The target was a bacterial HEAT repeat domain-containing protein.

Target sequence: MENQQDTASTLKMIADYMEKGFLDNIVDMFKRDKSLYLLIGSLIGDERSRVRIGTVALVETLKAKDADNLLSAIAGIAEFLNASNATIRGDAAYLLGIIGHRDALAFLKENTNDENELVRETVEEAIEEIKDRDADA

Starting minibinder: DEEEELENREITEEDKKAVEKILKKFEEMMKKADPEDRELVLFFYRNKILRIKRKNPKLYRKYRPKIEEIFEKAEKLQ

The predicted pose of the binder on its target:
Amino acid sequence: MENQQDTASTLKMIADYMEKGFLDNIVDMFKRDKSLYLLIGSLIGDERSRVRIGTVALVETLKAKDADNLLSAIAGIAEFLNASNATIRGDAAYLLGIIGHRDALAFLKENTNDENELVRETVEEAIEEIKDRDADA
Amino acid sequence: DEEEELENREITEEDKKAVEKILKKFEEMMKKADPEDRELVLFFYRNKILRIKRKNPKLYRKYRPKIEEIFEKAEKLQ
């Protein structure tokens, strides 16, 4: 039972740090505790726009500093490609594009027919971004 | 090396037209959007701009004053 309480407490702390602009502290937390990468999906599912914006900034920073560990976030982020909120679906697709790993392609390709035009555009952009990286490799 | 390569990339007329088209489309969509859709439009176009910043930082810096002006206006309409 304590793991669920610890997870909720950890998510609250991360959100508080995002609102205070303490991104470096959050980056350090993620580098020290790789299980936190599994929480990125929960962060983009947050209804508060400042938390979602902070999560995008966090993932961009982690991509530059700790890219190998971002791979563990893919499945959790991909779950939100089916969220009821179009903004959340779009941010999930955008984050998968930032991560830029081929493991995300199957999830994105399953979701190319979103009812929302802007979500569809974001999914297509993410697919292109991932394919461009594979071509460079 | 990747950041240095992106900084050395030449800005083309096609690049300028693409950014200006995105900004014009954003303004049009914000004016047409019902209040409930405006946050959605803001978030998606913010991400399009962030993608430009990531992939073509020189182009982003050239357009930064215009981008900031347009987004500030759009946010005040909410």

All structures and binding effects here were computed rather than measured, and they could be mistaken.

The first step was R54H+K55L, in the binder's third helix. The starting design had no reliable placement on the target, so neither old residue had known partners. By the model's reckoning, the variant was a weaker binder than the start. It found no reliable placement either, leaving no contacts to explain the result, and was dropped.

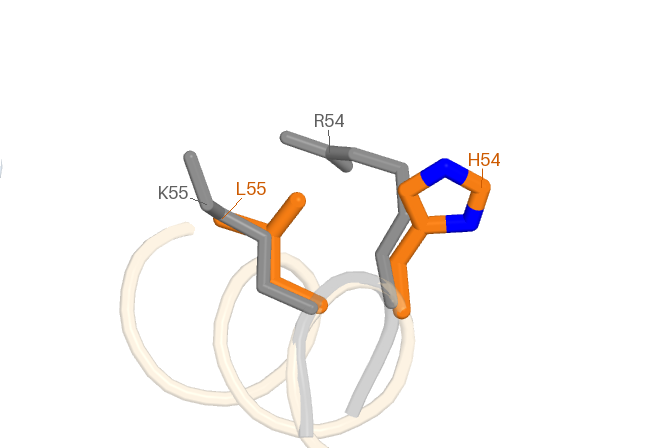
R54H+K55L, with the old binder laid onto the new pose and no target residue near enough to draw; close-ups show old side chains in gray, new ones in orange and target residues in blue. Throughout, dashed lines are the polar contacts of just the one model drawn; only those that persist from model to model count as bonds in the text.

Next came L42I+R51K, in the same helix and again with no old contacts to go on. Predicted binding was far better, and this became the best design so far. The binder now settled onto the target, with K51 grazing target Y94 and E129 and I42 making no lasting contact. Such light contact did not explain the gain, and neither change could take sole credit.

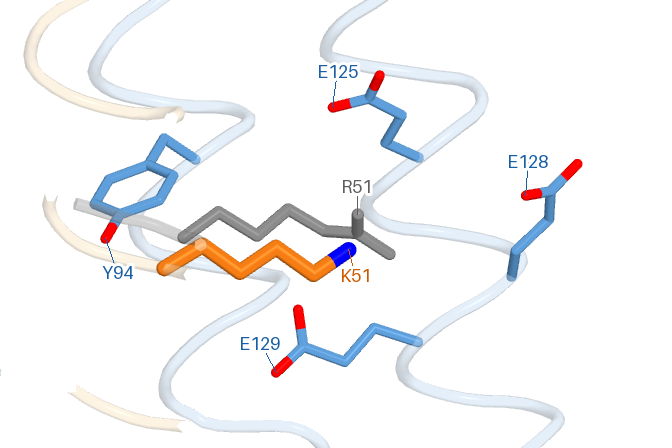
R51K with target Y94, E125, E128 and E129.

Then we had R46F+N47V+L50N+R54I. Binder R46 brushed target I53, N47 hydrogen-bonded to D91 and lay against Y94, L50 rested on E60, and R54 formed a salt bridge with E129, though near the like-charged R133. Relative to the best design so far, the predicted interaction was far weaker. The binder lost its defined placement, plausibly because valine and isoleucine could not supply the polar bonds of N47 and R54.

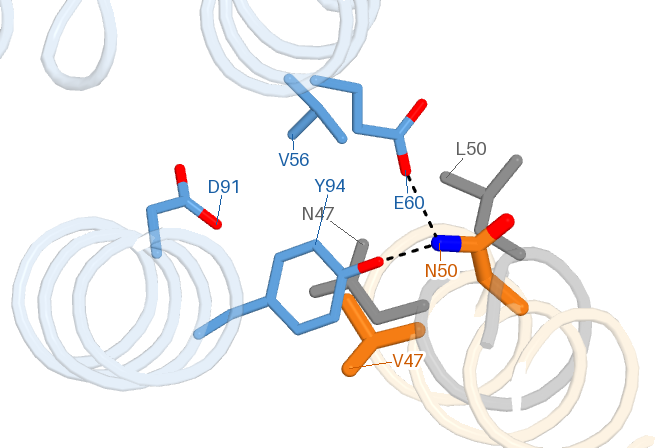
N47V and L50N with target V56, E60, D91 and Y94.

F44H changed a third-helix ring that sat against target L118 and E121. The modelled complex appeared more stable, and the change was kept. Histidine preserved that packing and added a hydrogen bond to target T122, while the backbone of binder K51 gained one to Y94. A ring with polar nitrogens probably suited this partly greasy, partly polar patch better than phenylalanine did.

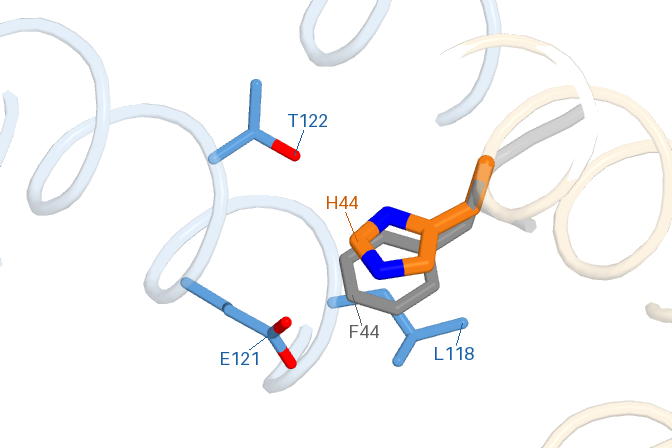
F44H with target L118, E121 and T122.

M29S shortened a second-helix residue that leaned on target L118. The interface was predicted to become neither stronger nor weaker. Serine made no lasting contact, suggesting that the methionine's touch was dispensable, but with nothing gained, M29 stayed.

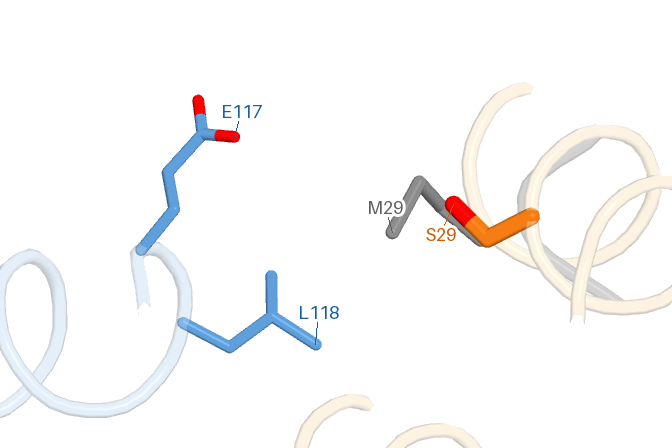
M29S with target E117 and L118.

The next step was D1S+I11V+F43A+K53R. Of these binder residues, only F43 engaged the target, against S49, I53 and T87; D1 and I11 lay in loops, and K53 in the third helix. The variant was expected to stick better, and all four changes were carried forward. R53 formed a salt bridge with target E60, and binder R54 gained a hydrogen bond to Y94. A43 only skimmed T87 and D91, and binder E39 let go of T87. Arginine's reach and alanine's small size may both have helped, but neither was tested alone.

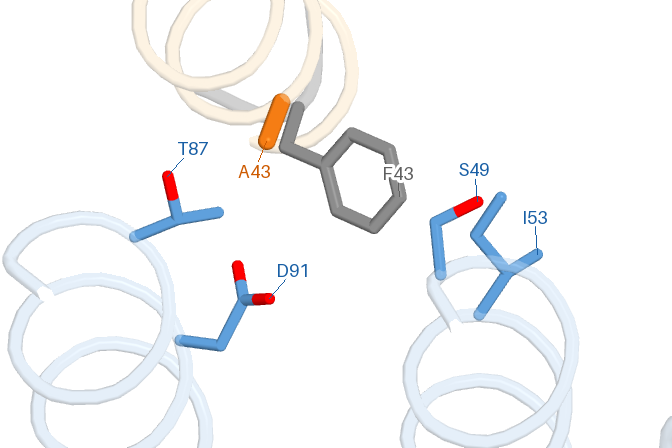
F43A with target S49, I53, T87 and D91.

In E3F+M29I+L40T+K48N, binder E3 had no steady partner, M29 touched target L118, L40 nestled against A86, T87 and L118, and K48 made salt bridges with E121 and E125. The model rated this a weaker binder than the best design so far. F3 reached target A64 and T40 hydrogen-bonded to T87, but positions 29 and 40 both left L118, and N48 merely grazed E125. The new contacts probably could not repay the lost charge pairing and leucine packing.

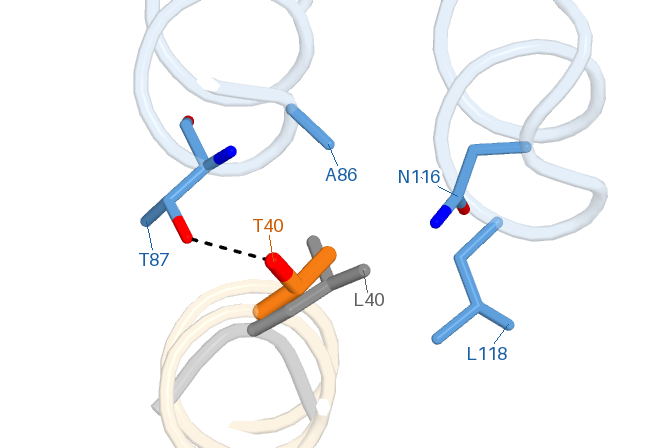
L40T with target A86, T87, N116 and L118.

R46N replaced the binder arginine that lay against target I53. Computed binding was far worse. Asparagine made no lasting contact, and farther along the helix R53 lost its salt bridge to target E60 and R54 its hydrogen bond to Y94, although L50 settled onto E60. The long arginine may have helped seat the whole helix.

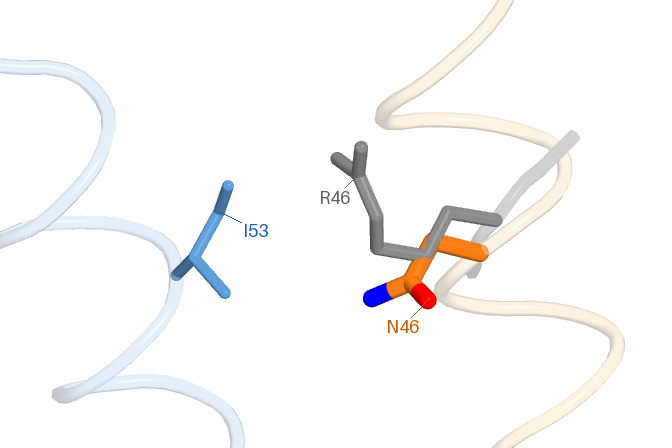
R46N with target I53.

With E39S+K51Q, the starting points were binder E39, salt-bridged to target R52, and K51, bonded through its backbone to Y94. The changes weakened the predicted interaction. Q51 kept the backbone bond and added a hydrogen bond to target E129, but S39 only brushed T87. Binder L40 also slipped off L118, and R54 off E60 and Y94. Removing charges that complemented the target was a plausible cause.

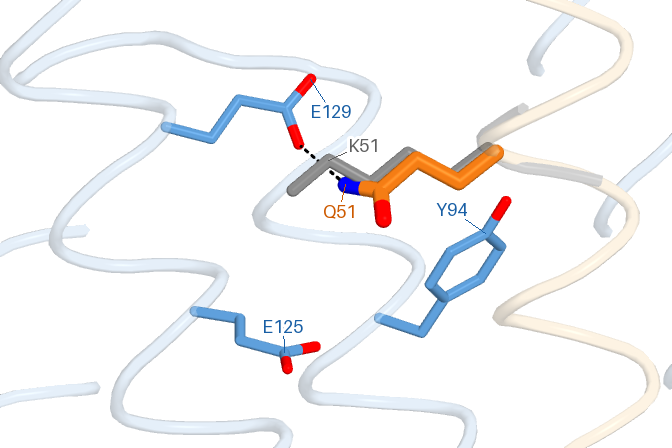
K51Q with target Y94, E125 and E129.

E2A+R46K+L50Y+K51S came next. Binder E2 had no steady partner, R46 met target I53, L50 lightly touched V56, E60 and Y94, and K51 had its backbone bond to Y94. The complex appeared far less stable in the model. Y50 packed against V56 and S51 kept the backbone bond, but K46 scarcely reached I53, and binder R54 lost its bond to Y94. Positive charge alone may not have sufficed at 46, though the other changes clouded that reading.

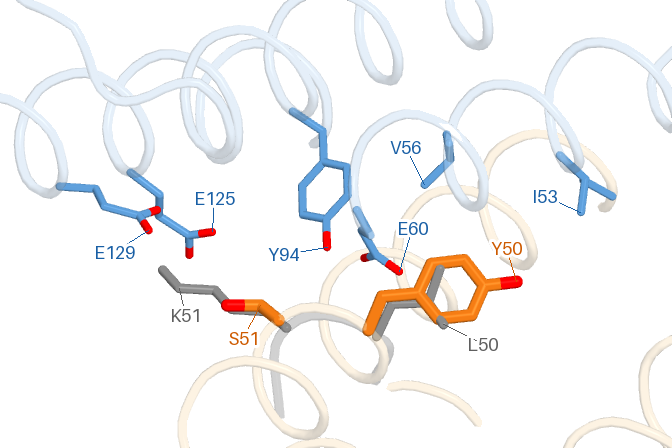
L50Y and K51S with target I53, V56, E60, Y94, E125 and E129.

L40A+V41I altered neighbours on the binder: L40, against target A86, T87 and L118, and V41, just touching L118. The interface was expected to weaken. A40 only skimmed T87 and L118, I41 added no packing, and binder R54 came off E60. Alanine was probably too small to cover the patch that leucine had covered.

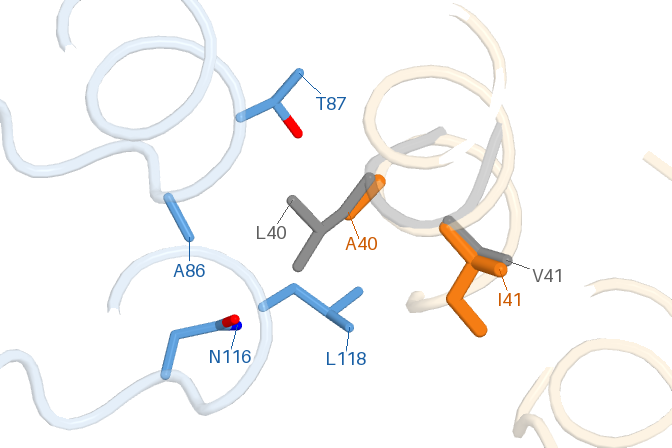
L40A and V41I with target A86, T87, N116 and L118.

R46W put a large ring where the binder's arginine met target I53. This variant was predicted to stick far worse than the best design so far. Tryptophan found no steady partner, and binder R53 and R54 lost their holds on target E60 and Y94. As with asparagine, the damage spread along the helix, suggesting that arginine's long, flexible shape mattered more than bulk.

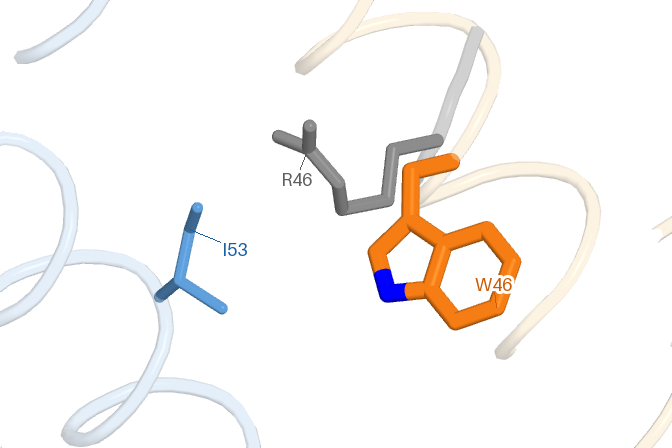
R46W with target I53.

Then came E39L+H44K+N47R+K51R. Binder E39 paired with target R52, H44 engaged L118, E121 and T122, N47 held D91 and Y94, and K51 bonded to Y94. By the model's estimate, this was a far weaker binder. No reliable placement remained, so there were no new contacts to read. Long cationic side chains may have fitted poorly at 44 and 47, but the blame could not be divided.

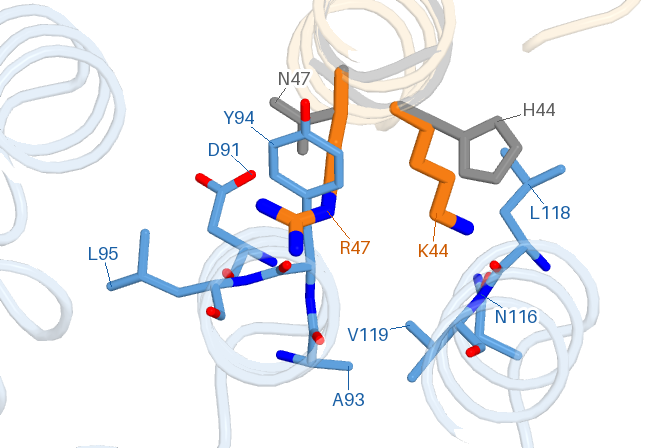
N47R and H44K, with the variant laid onto the earlier design's pose, beside target D91, A93, Y94, L95, N116, L118 and V119.

A43L enlarged the binder alanine that skimmed target T87 and D91. Predicted binding fell below that of the best design so far. Leucine did pack against I53 and T87, and binder H44 gained a hydrogen bond to E121. But E39 traded its salt bridge with target R52 for a hydrogen bond to S49, L40 left L118, and R54 left E60. Extra bulk here probably nudged the helix away from better contacts.

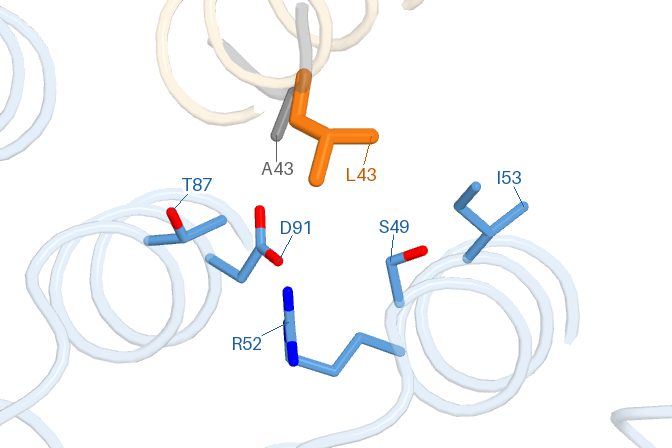
A43L with target S49, R52, I53, T87 and D91.

L50V shortened a binder residue in light contact with target V56, E60 and Y94. It made the modelled interaction weaker. Valine packed against Y94, but binder R54 lost its contacts with Y94 and E60, and L40 lost L118. The shorter, branched side chain may have altered how the helix sat.

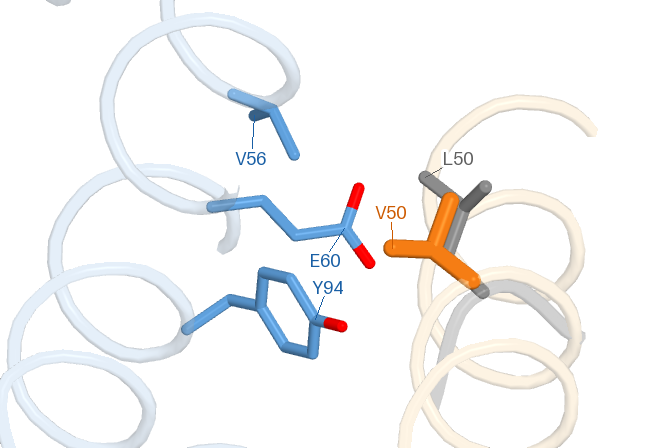
L50V with target V56, E60 and Y94.

In H44R+N47H+K48F+R53E, binder H44 had engaged target L118, E121 and T122, N47 had held D91 and Y94, K48 had paired with E121 and E125, and R53 with E60. The computed complex appeared far less stable, and the binder shifted. R44 formed salt bridges with E121 and E125, and H47 still bonded to D91. However, F48 only grazed E125, E53 had no partner, and binder K51 and R54 lost their bonds to Y94, with R54 also leaving E129. Putting a negative charge near target E60 likely contributed.

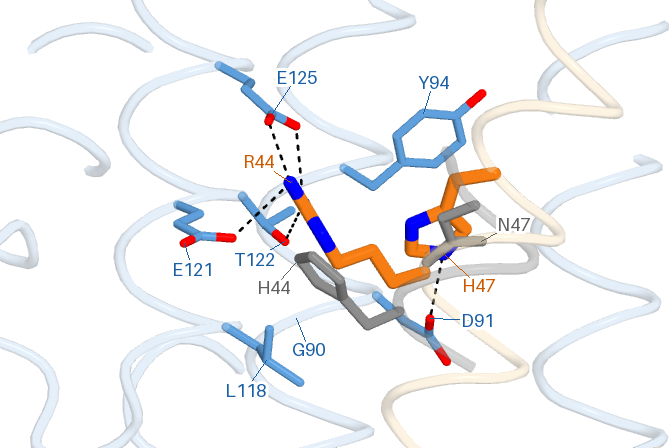
H44R and N47H with target G90, D91, Y94, L118, E121, T122 and E125.

V11P+V41I changed a binder loop residue with no steady partner and the valine just touching target L118. The interface was predicted to be about as strong as before, and the changes were not kept. P11 made no lasting contact, I41 still only brushed L118, and binder R54 came off E60 at no evident cost. This pointed to L40A as the likelier cause of the earlier loss with L40A+V41I.

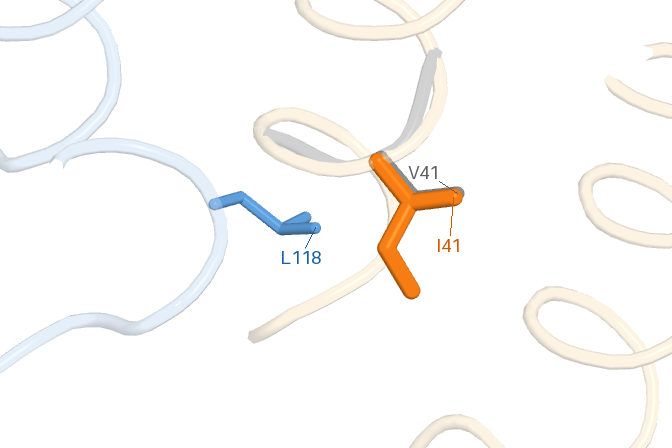
V41I with target L118.

The best design overall therefore carried D1S+I11V+L42I+F43A+F44H+R51K+K53R. It had a confidently modelled interface and was predicted to bind far better than the start.

Final sequence: SEEEELENREVTEEDKKAVEKILKKFEEMMKKADPEDRELVIAHYRNKILKIRRKNPKLYRKYRPKIEEIFEKAEKLQ

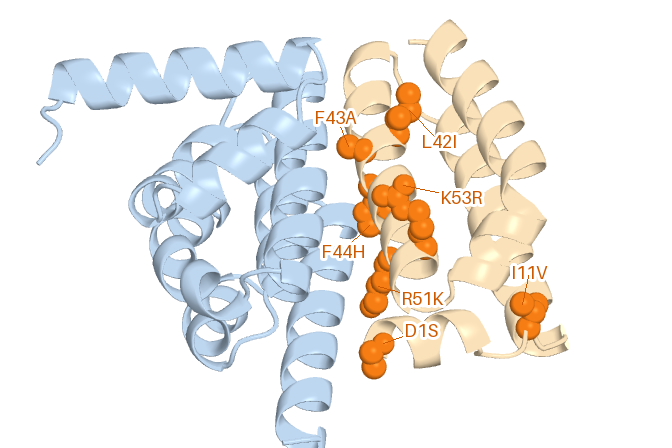
The final complex, with the target in pale blue, the binder in pale orange and side chains that differ from the start as orange spheres.

So what did this target want? The predictions favored an interface carried by the binder's third helix, with leucine at 40 against target A86, T87 and L118, and histidine at 44, both packing against L118 and bonding to T122. They favored arginine at 46 against I53, a small residue at 43 and leucine at 50. Asparagine at 47 bonded to target D91 and Y94, and the backbone of binder K51 also held Y94.

Around this core, the predictions favored complementary charges, though these were only tested in combination: binder E39 for target R52, K48 for E121 and E125, R53 for E60, and R54 and K55 for E129. They argued against replacing R46, enlarging A43, shrinking L40 or L50, and removing or reversing those charges. Again and again, a new local contact came with a weaker predicted complex when contacts elsewhere along the helix were lost.